The target was a bacterial ferritin-like domain-containing protein.

Target sequence: MNNSSLSLQDLFLDGLADIYYAENQLVRALPKMAKAANNEDLKKGFQSHLKETEGHVKKVEKIFGIFGEKAKAKKCHAIVGLLAEADEMASENKGETTLDAALIAAAQKVEHYEIGTYGTLHEWAILLENESAADLLQTILDEERAANDALTDLAKSGCNAAATEWAEDDHSDRLRSNKSNRGRCVRMST

Starting nanobody (numbered sequentially, not by an antibody scheme): QVQLVESGGGLVQSGDSLRLSCTASGRILIYLAVGWYRQAPGKRRELVADINISGRAKYADSVKGRFTISRDNTKDTVYLQMNSLKPEDTAVYYCNARRKILDDNYWGKGTQVTVSS

Predicted complex (target, then binder):
């Protein structure tokens, strides 16, 4: 007597098809993000993550094989929307000091989506008692976490500060240390 | 392959209105920036109006106040409402849909608009 129309394995394979689509879209997007970026370390970060993402496609294909299935993609509406937002942010900030900050913001939304998705698939693989699939998913998850941490480091090390530079040309903020060379928008009214 | 189809062109008199439609197979226009271009005989193709995925529009100076670009995401359709048409608006009008981050750039085959005086 089996009244289950949906199993955890069915849900797992459906989610795997969804992220398979998403990873293939990212393989297409990452070269464009690298080309758009101004900061050289950010460019290298996108290029390195392209290599990782290509590996993720292969690992996901291997996981399908572990379950006796052919790899198949299911349109991932989440990645399509995230990439549409990324495309708009890049277009709107083209030629601006804010571009790299915008690219990092868009990329981190994608990374958090992937971290959530792979974390979920990993837990389901454990519950399905499939150690081989769980190990592959853990490897991918670790790489996505590391990619997100690298983006945070780039943002903090200068890419976000560069986005404020035209405000400094207006003497807008400057530390109150007020070496005569600093932005003085605060004092414009005096 | 995404296929764009323009419709709504025709022959009209000066002062008339037309509405052009651009549709795509596969419910994809909601993720693409869409532009209307036109090419008159002997002229270069020029941008007429553009709408991004958030719905913000931009217009060529020659059509501001007369043309309106809009999108209906429930129908996967982008419209160009053309009011107060002039003979100089006579051209083949092309729909362009693009997503630069994925290197996607799609063109329709165009629809003729002819405005007689």

Every structure and binding outcome here came from prediction, and nothing was measured in the laboratory.

## Position 53 in CDR2

The Ile53Gln mutant was predicted to bind better than the starting nanobody. Ile53 had rested against the target's Ala84 and Glu88, with a backbone hydrogen bond to Glu88. Gln53 bonded to Asp87 instead, while the binder's Ser54 lost its backbone bond to Glu88. An amide that can donate hydrogen bonds probably suited this acidic surface better than a hydrocarbon did. This mutant became the template, the design on which further changes were made.

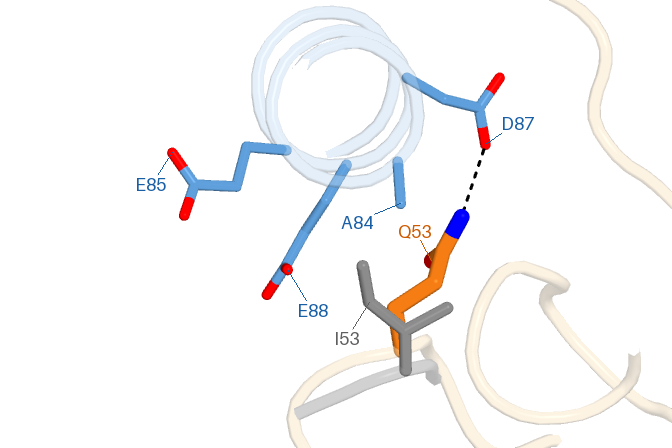
Ile53Gln near the target's Ala84, Asp87 and Glu88, with the old side chain in gray, the new one in orange and target residues in blue. In every panel, a dashed line is a polar contact in that particular model; the description keeps to bonds found in a majority of the models.

## Position 52 in CDR2

Asn52Ser improved predicted binding over the template. Asn52 had formed a hydrogen bond with the target's Glu92, whereas Ser52 bonded to Glu88 and sat against it. The binder's Ser54 also regained its backbone bond to Glu88, suggesting that the smaller residue let the loop settle around this glutamate. The change was carried forward.

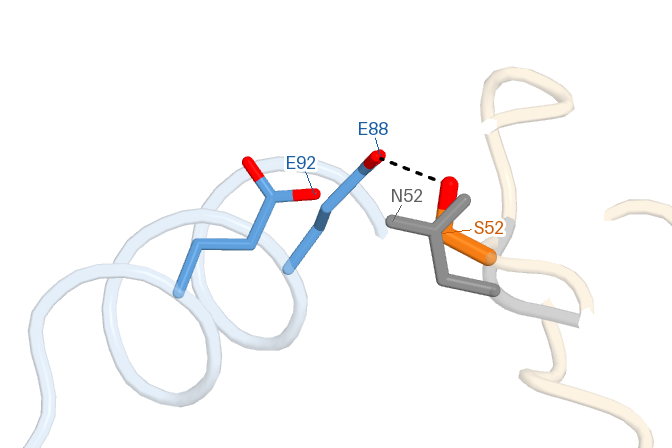
Asn52Ser with the target's Glu88 and Glu92.

## Position 102 in CDR3

With Leu102Ile, the nanobody was predicted to bind worse. Leu102 had lain against the target's Gln25, Arg28, Ala29 and Leu83. Isoleucine kept the backbone hydrogen bond to Arg28 and the packing on Arg28 and Ala29, but no longer reached Gln25 or Leu83. It branches closer to the backbone, which may have reduced its reach. Leucine stayed.

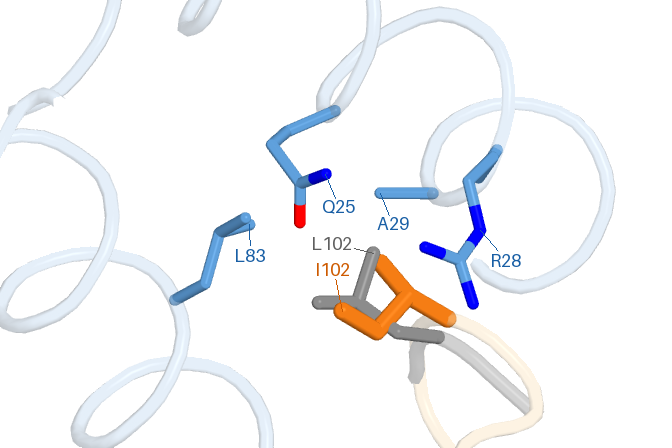
Leu102Ile beside the target's Gln25, Arg28, Ala29 and Leu83.

## Position 100 in CDR3

Lys100Pro was predicted to bind worse than the template. Lys100 had sat near the like charge of the target's Lys94, but its backbone made a hydrogen bond to Asp87. Proline only grazed the target's Lys32 and Asp87. It has no backbone NH to donate, and the lost bond probably outweighed any relief from repulsion. The change was dropped.

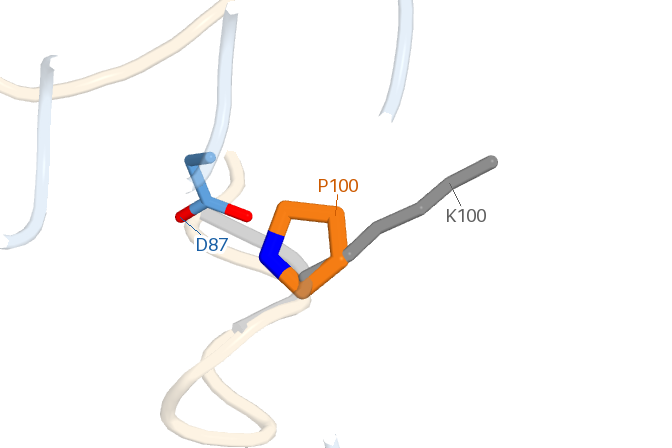
Lys100Pro with the target's Asp87.

## Position 101 in CDR3

Predicted binding was far worse for Ile101Asp, which was discarded. Ile101 had nestled against the target's Met33, Ala86 and Asp87, with a backbone hydrogen bond to Asp87. The mutant could not be placed reliably, so its contacts were unknown. A carboxylate would plausibly be unwelcome in a partly nonpolar site next to another aspartate.

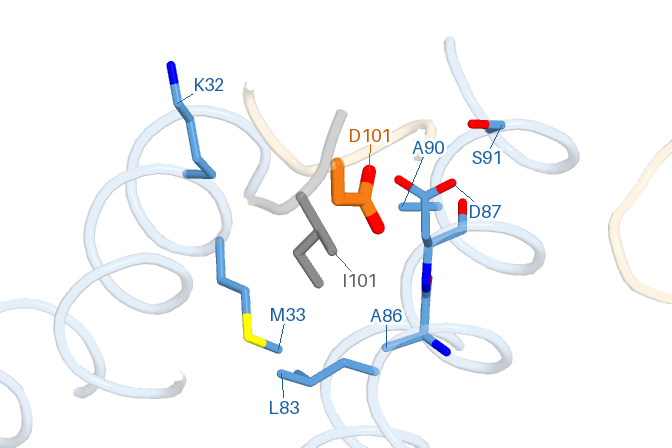
Ile101Asp laid onto the earlier design's pose, near the target's Met33, Ala86 and Asp87.

## An aromatic ring at position 102

The Leu102Phe mutant was predicted to bind far worse, and the template stood. No dependable model of the complex emerged to compare with leucine's fit against the target's Gln25, Arg28, Ala29 and Leu83. Phenylalanine is also hydrophobic, so its larger, rigid ring may have been the obstacle.

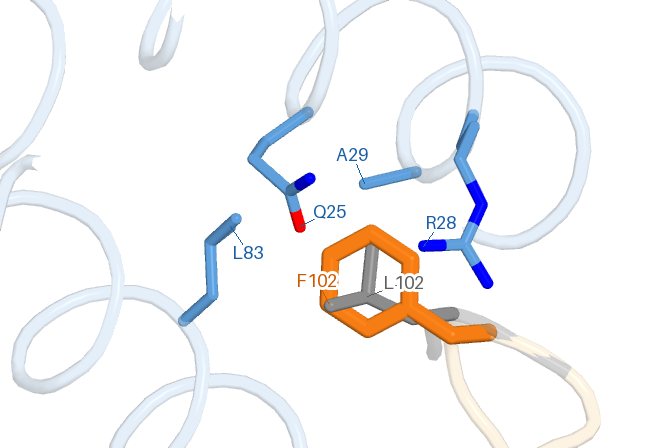
Leu102Phe among the target's Gln25, Arg28, Ala29 and Leu83.

## Position 56 in CDR2

Arg56Asp caused a large drop in predicted binding and was not kept. Arg56 had leaned on the target's Glu92 and formed a salt bridge with it. The mutant's placement was uncertain, but reversing the charge would be expected to turn that attraction into repulsion.

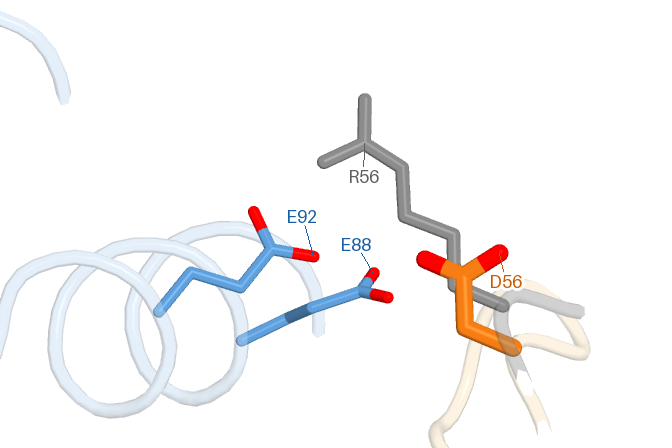
Arg56Asp with the target's Glu88 and Glu92.

## Valine at position 53

Gln53Val was predicted to bind far worse than the template. Glutamine's hydrogen bond to the target's Asp87 disappeared, and valine only brushed Ala84 and Glu88. The binder's Ser52 also stopped packing against Glu88. Together with the original isoleucine, this suggested that the position favored a polar group long enough to reach Asp87. Glutamine was retained.

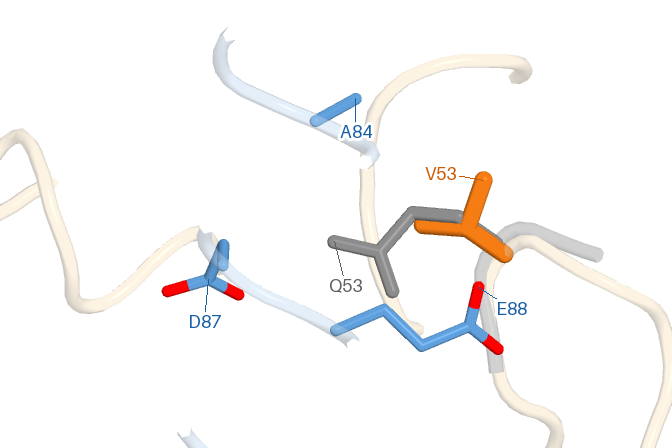
Gln53Val near the target's Ala84, Asp87 and Glu88.

## Serine at position 102

For Leu102Ser, the prediction was much worse binding, so leucine again remained. The mutant had no trustworthy position on the target. A small hydroxyl side chain probably could not cover the surface that leucine did around the target's Ala29 and Leu83. With the phenylalanine result, this pointed to a need for a medium-sized aliphatic residue.

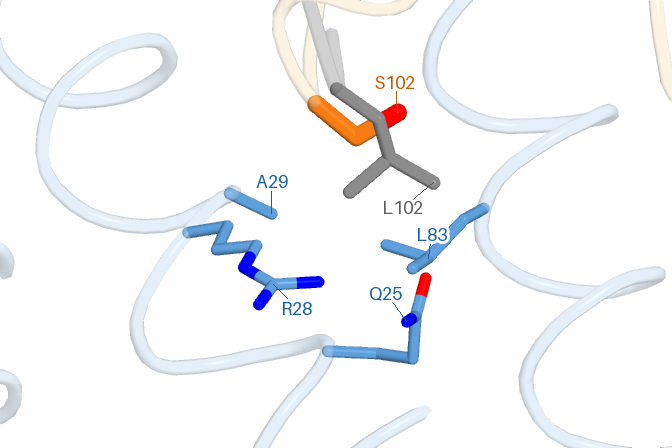
Leu102Ser beside the target's Gln25, Arg28, Ala29 and Leu83.

## Position 99 in CDR3

The Arg99Met mutant was predicted to bind better. Arg99 had touched the target's Asp87 without forming a salt bridge. Methionine kept that contact and extended it to Leu83 and Ala84, and the binder's Lys100 no longer lay close to the target's Lys94. A flexible, nonpolar chain seemed a better match for this stretch of helix, and the eased repulsion may have helped. This mutant became the new template.

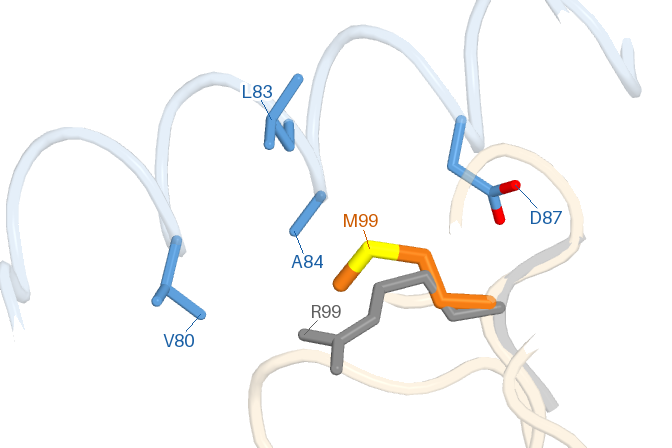
Arg99Met with the target's Leu83, Ala84 and Asp87.

## Position 31 in CDR1

Tyr31Met lowered predicted binding and was set aside. Both side chains lay on the target's Val80, Gly81 and Ala84, so the contacts alone did not explain the difference. Glycine and alanine leave a helix surface fairly flat, and a broad ring may have covered it better than a thin chain.

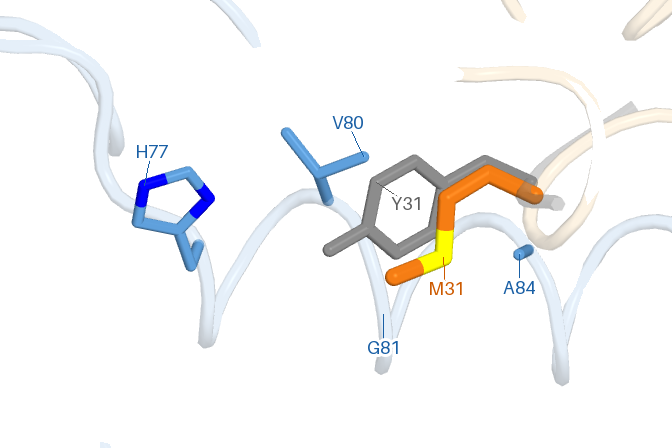
Tyr31Met over the target's Val80, Gly81 and Ala84.

## Tyrosine at position 99

Met99Tyr was predicted to bind far worse. Tyrosine touched the same target residues as methionine (Leu83, Ala84 and Asp87), but its neighbors in the loop shifted. The binder's Ile101 gave up its packing on Met33, Ala86 and Asp87 for Ala90 and Ser91, and Lys100 also met Ser91. The bulky ring apparently pushed CDR3 out of place, a cost invisible from the changed residue's own contacts. Methionine stayed.

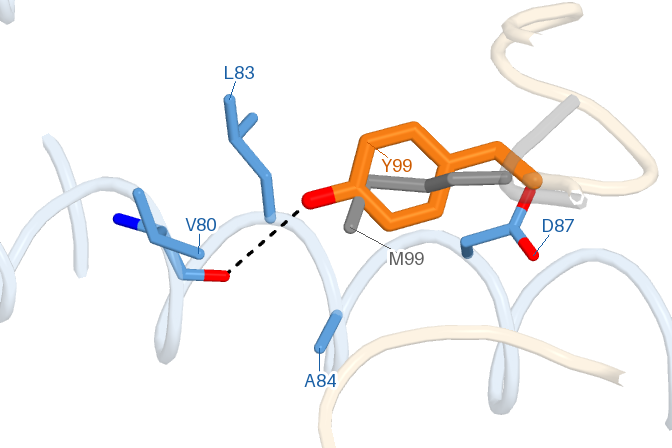
Met99Tyr with the target's Leu83, Ala84 and Asp87.

## Position 28 in CDR1

Predicted binding was about the same after Ile28Gln. The binder's Ile28 had only skimmed the target's Lys75, and glutamine made similarly faint contact with Lys75 and His77. The position probably lay too far out on the rim to matter much, and the template kept isoleucine.

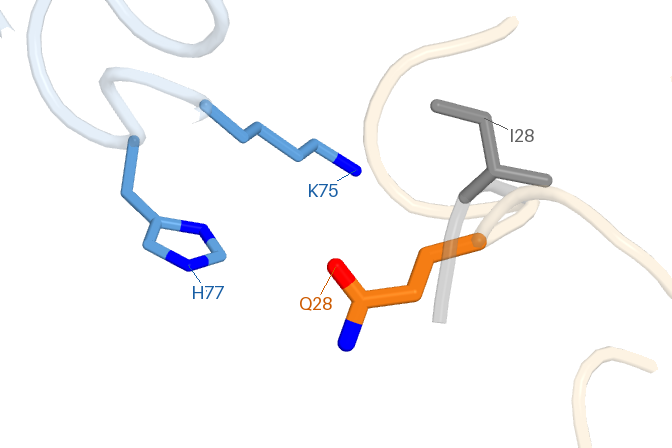
Ile28Gln near the target's Lys75 and His77.

## Lysine at position 31

The Tyr31Lys mutant was predicted to bind worse than the template. Lysine still touched the target's Val80 but lost tyrosine's contact with Gly81 and Ala84, and it gained no salt bridge. As with methionine, a flexible chain seemed a poor substitute for the ring, which was retained.

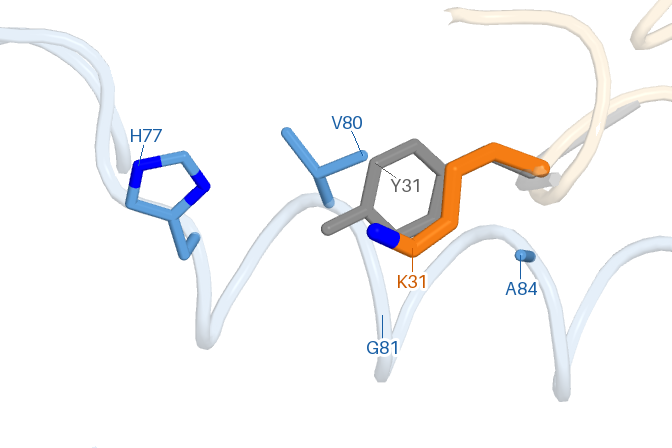
Tyr31Lys over the target's Val80, Gly81 and Ala84.

## Isoleucine at position 102 with Met99

Leu102Ile, now made on the template carrying Met99, was predicted to bind about equally well. Isoleucine again kept the backbone bond to the target's Arg28 and the packing on Arg28 and Ala29, while losing Leu83. In this template, however, leucine no longer reached Gln25, and Met99 also covered Leu83, so there may have been less to lose. The change was not adopted, but it showed that an outcome could depend on the rest of the design.

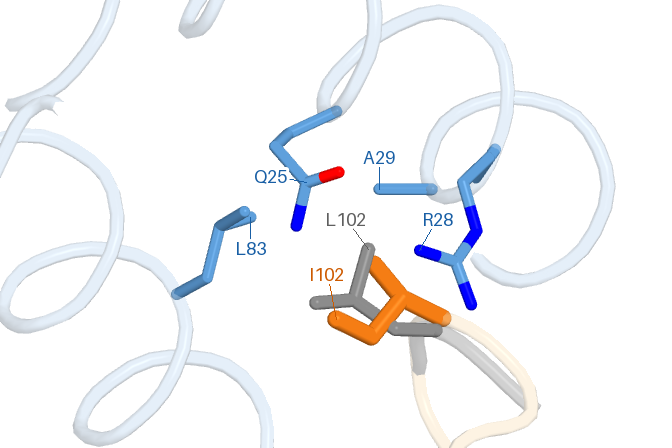
Leu102Ile with the target's Gln25, Arg28, Ala29 and Leu83.

## Lysine at position 56

Arg56Lys left predicted binding essentially unchanged. Like arginine, lysine rested against the target's Glu92 and formed a salt bridge with it. Set beside the aspartate result, this suggested that positive charge mattered more than the group carrying it. The template kept arginine.

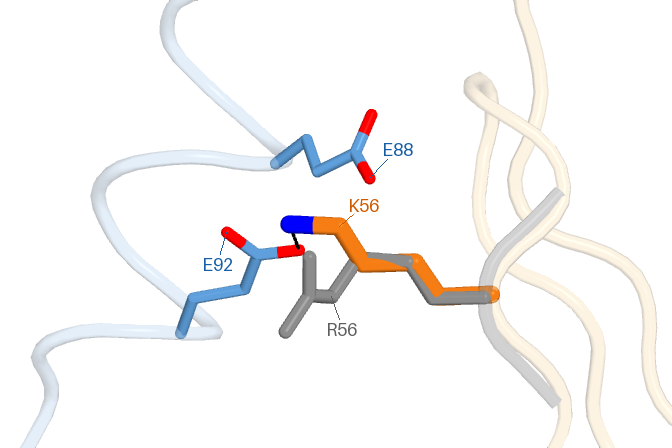
Arg56Lys with the target's Glu88 and Glu92.

## The resulting nanobody

The best design was Asn52Ser/Ile53Gln/Arg99Met. It was predicted to bind far better than the starting nanobody, although confidence in its modelled interface was only moderate.

Final sequence: QVQLVESGGGLVQSGDSLRLSCTASGRILIYLAVGWYRQAPGKRRELVADISQSGRAKYADSVKGRFTISRDNTKDTVYLQMNSLKPEDTAVYYCNARMKILDDNYWGKGTQVTVSS

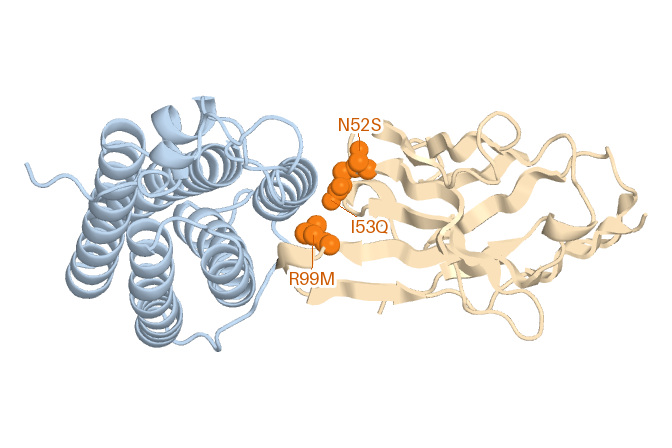
The whole final complex, with the target in pale blue, the binder in pale orange and the side chains changed by Asn52Ser/Ile53Gln/Arg99Met as orange spheres.

## What the predictions favored

Facing the target's acidic Asp87, Glu88 and Glu92, the predictions favored hydrogen-bond donors and positive charge in CDR2. Serine suited binder position 52, glutamine suited 53, and either arginine or lysine served at 56. Ser54 also bonded to Glu88, though it was never varied.

On the neighboring nonpolar surfaces, shape appeared to matter as well as hydrophobicity. The predictions favored tyrosine at binder position 31 over the target's Val80, Gly81 and Ala84, and flexible methionine at 99 against Leu83 and Ala84. They also favored keeping isoleucine at 101 by Met33 and Ala86, and leucine at 102 by Ala29 and Leu83, where isoleucine matched it only in the design with Met99.

CDR3 was further held by backbone hydrogen bonds, from binder positions 100 and 101 to the target's Asp87 and from 102 to Arg28. The binder's Asp103 and Asp104, both untested, formed salt bridges with Lys32 and Arg28, respectively.

The predictions argued against aspartate at binder position 56 or 101, aromatic rings at 99 or 102, serine at 102, proline at 100, branched hydrocarbons at 53, and methionine or lysine in place of the ring at 31.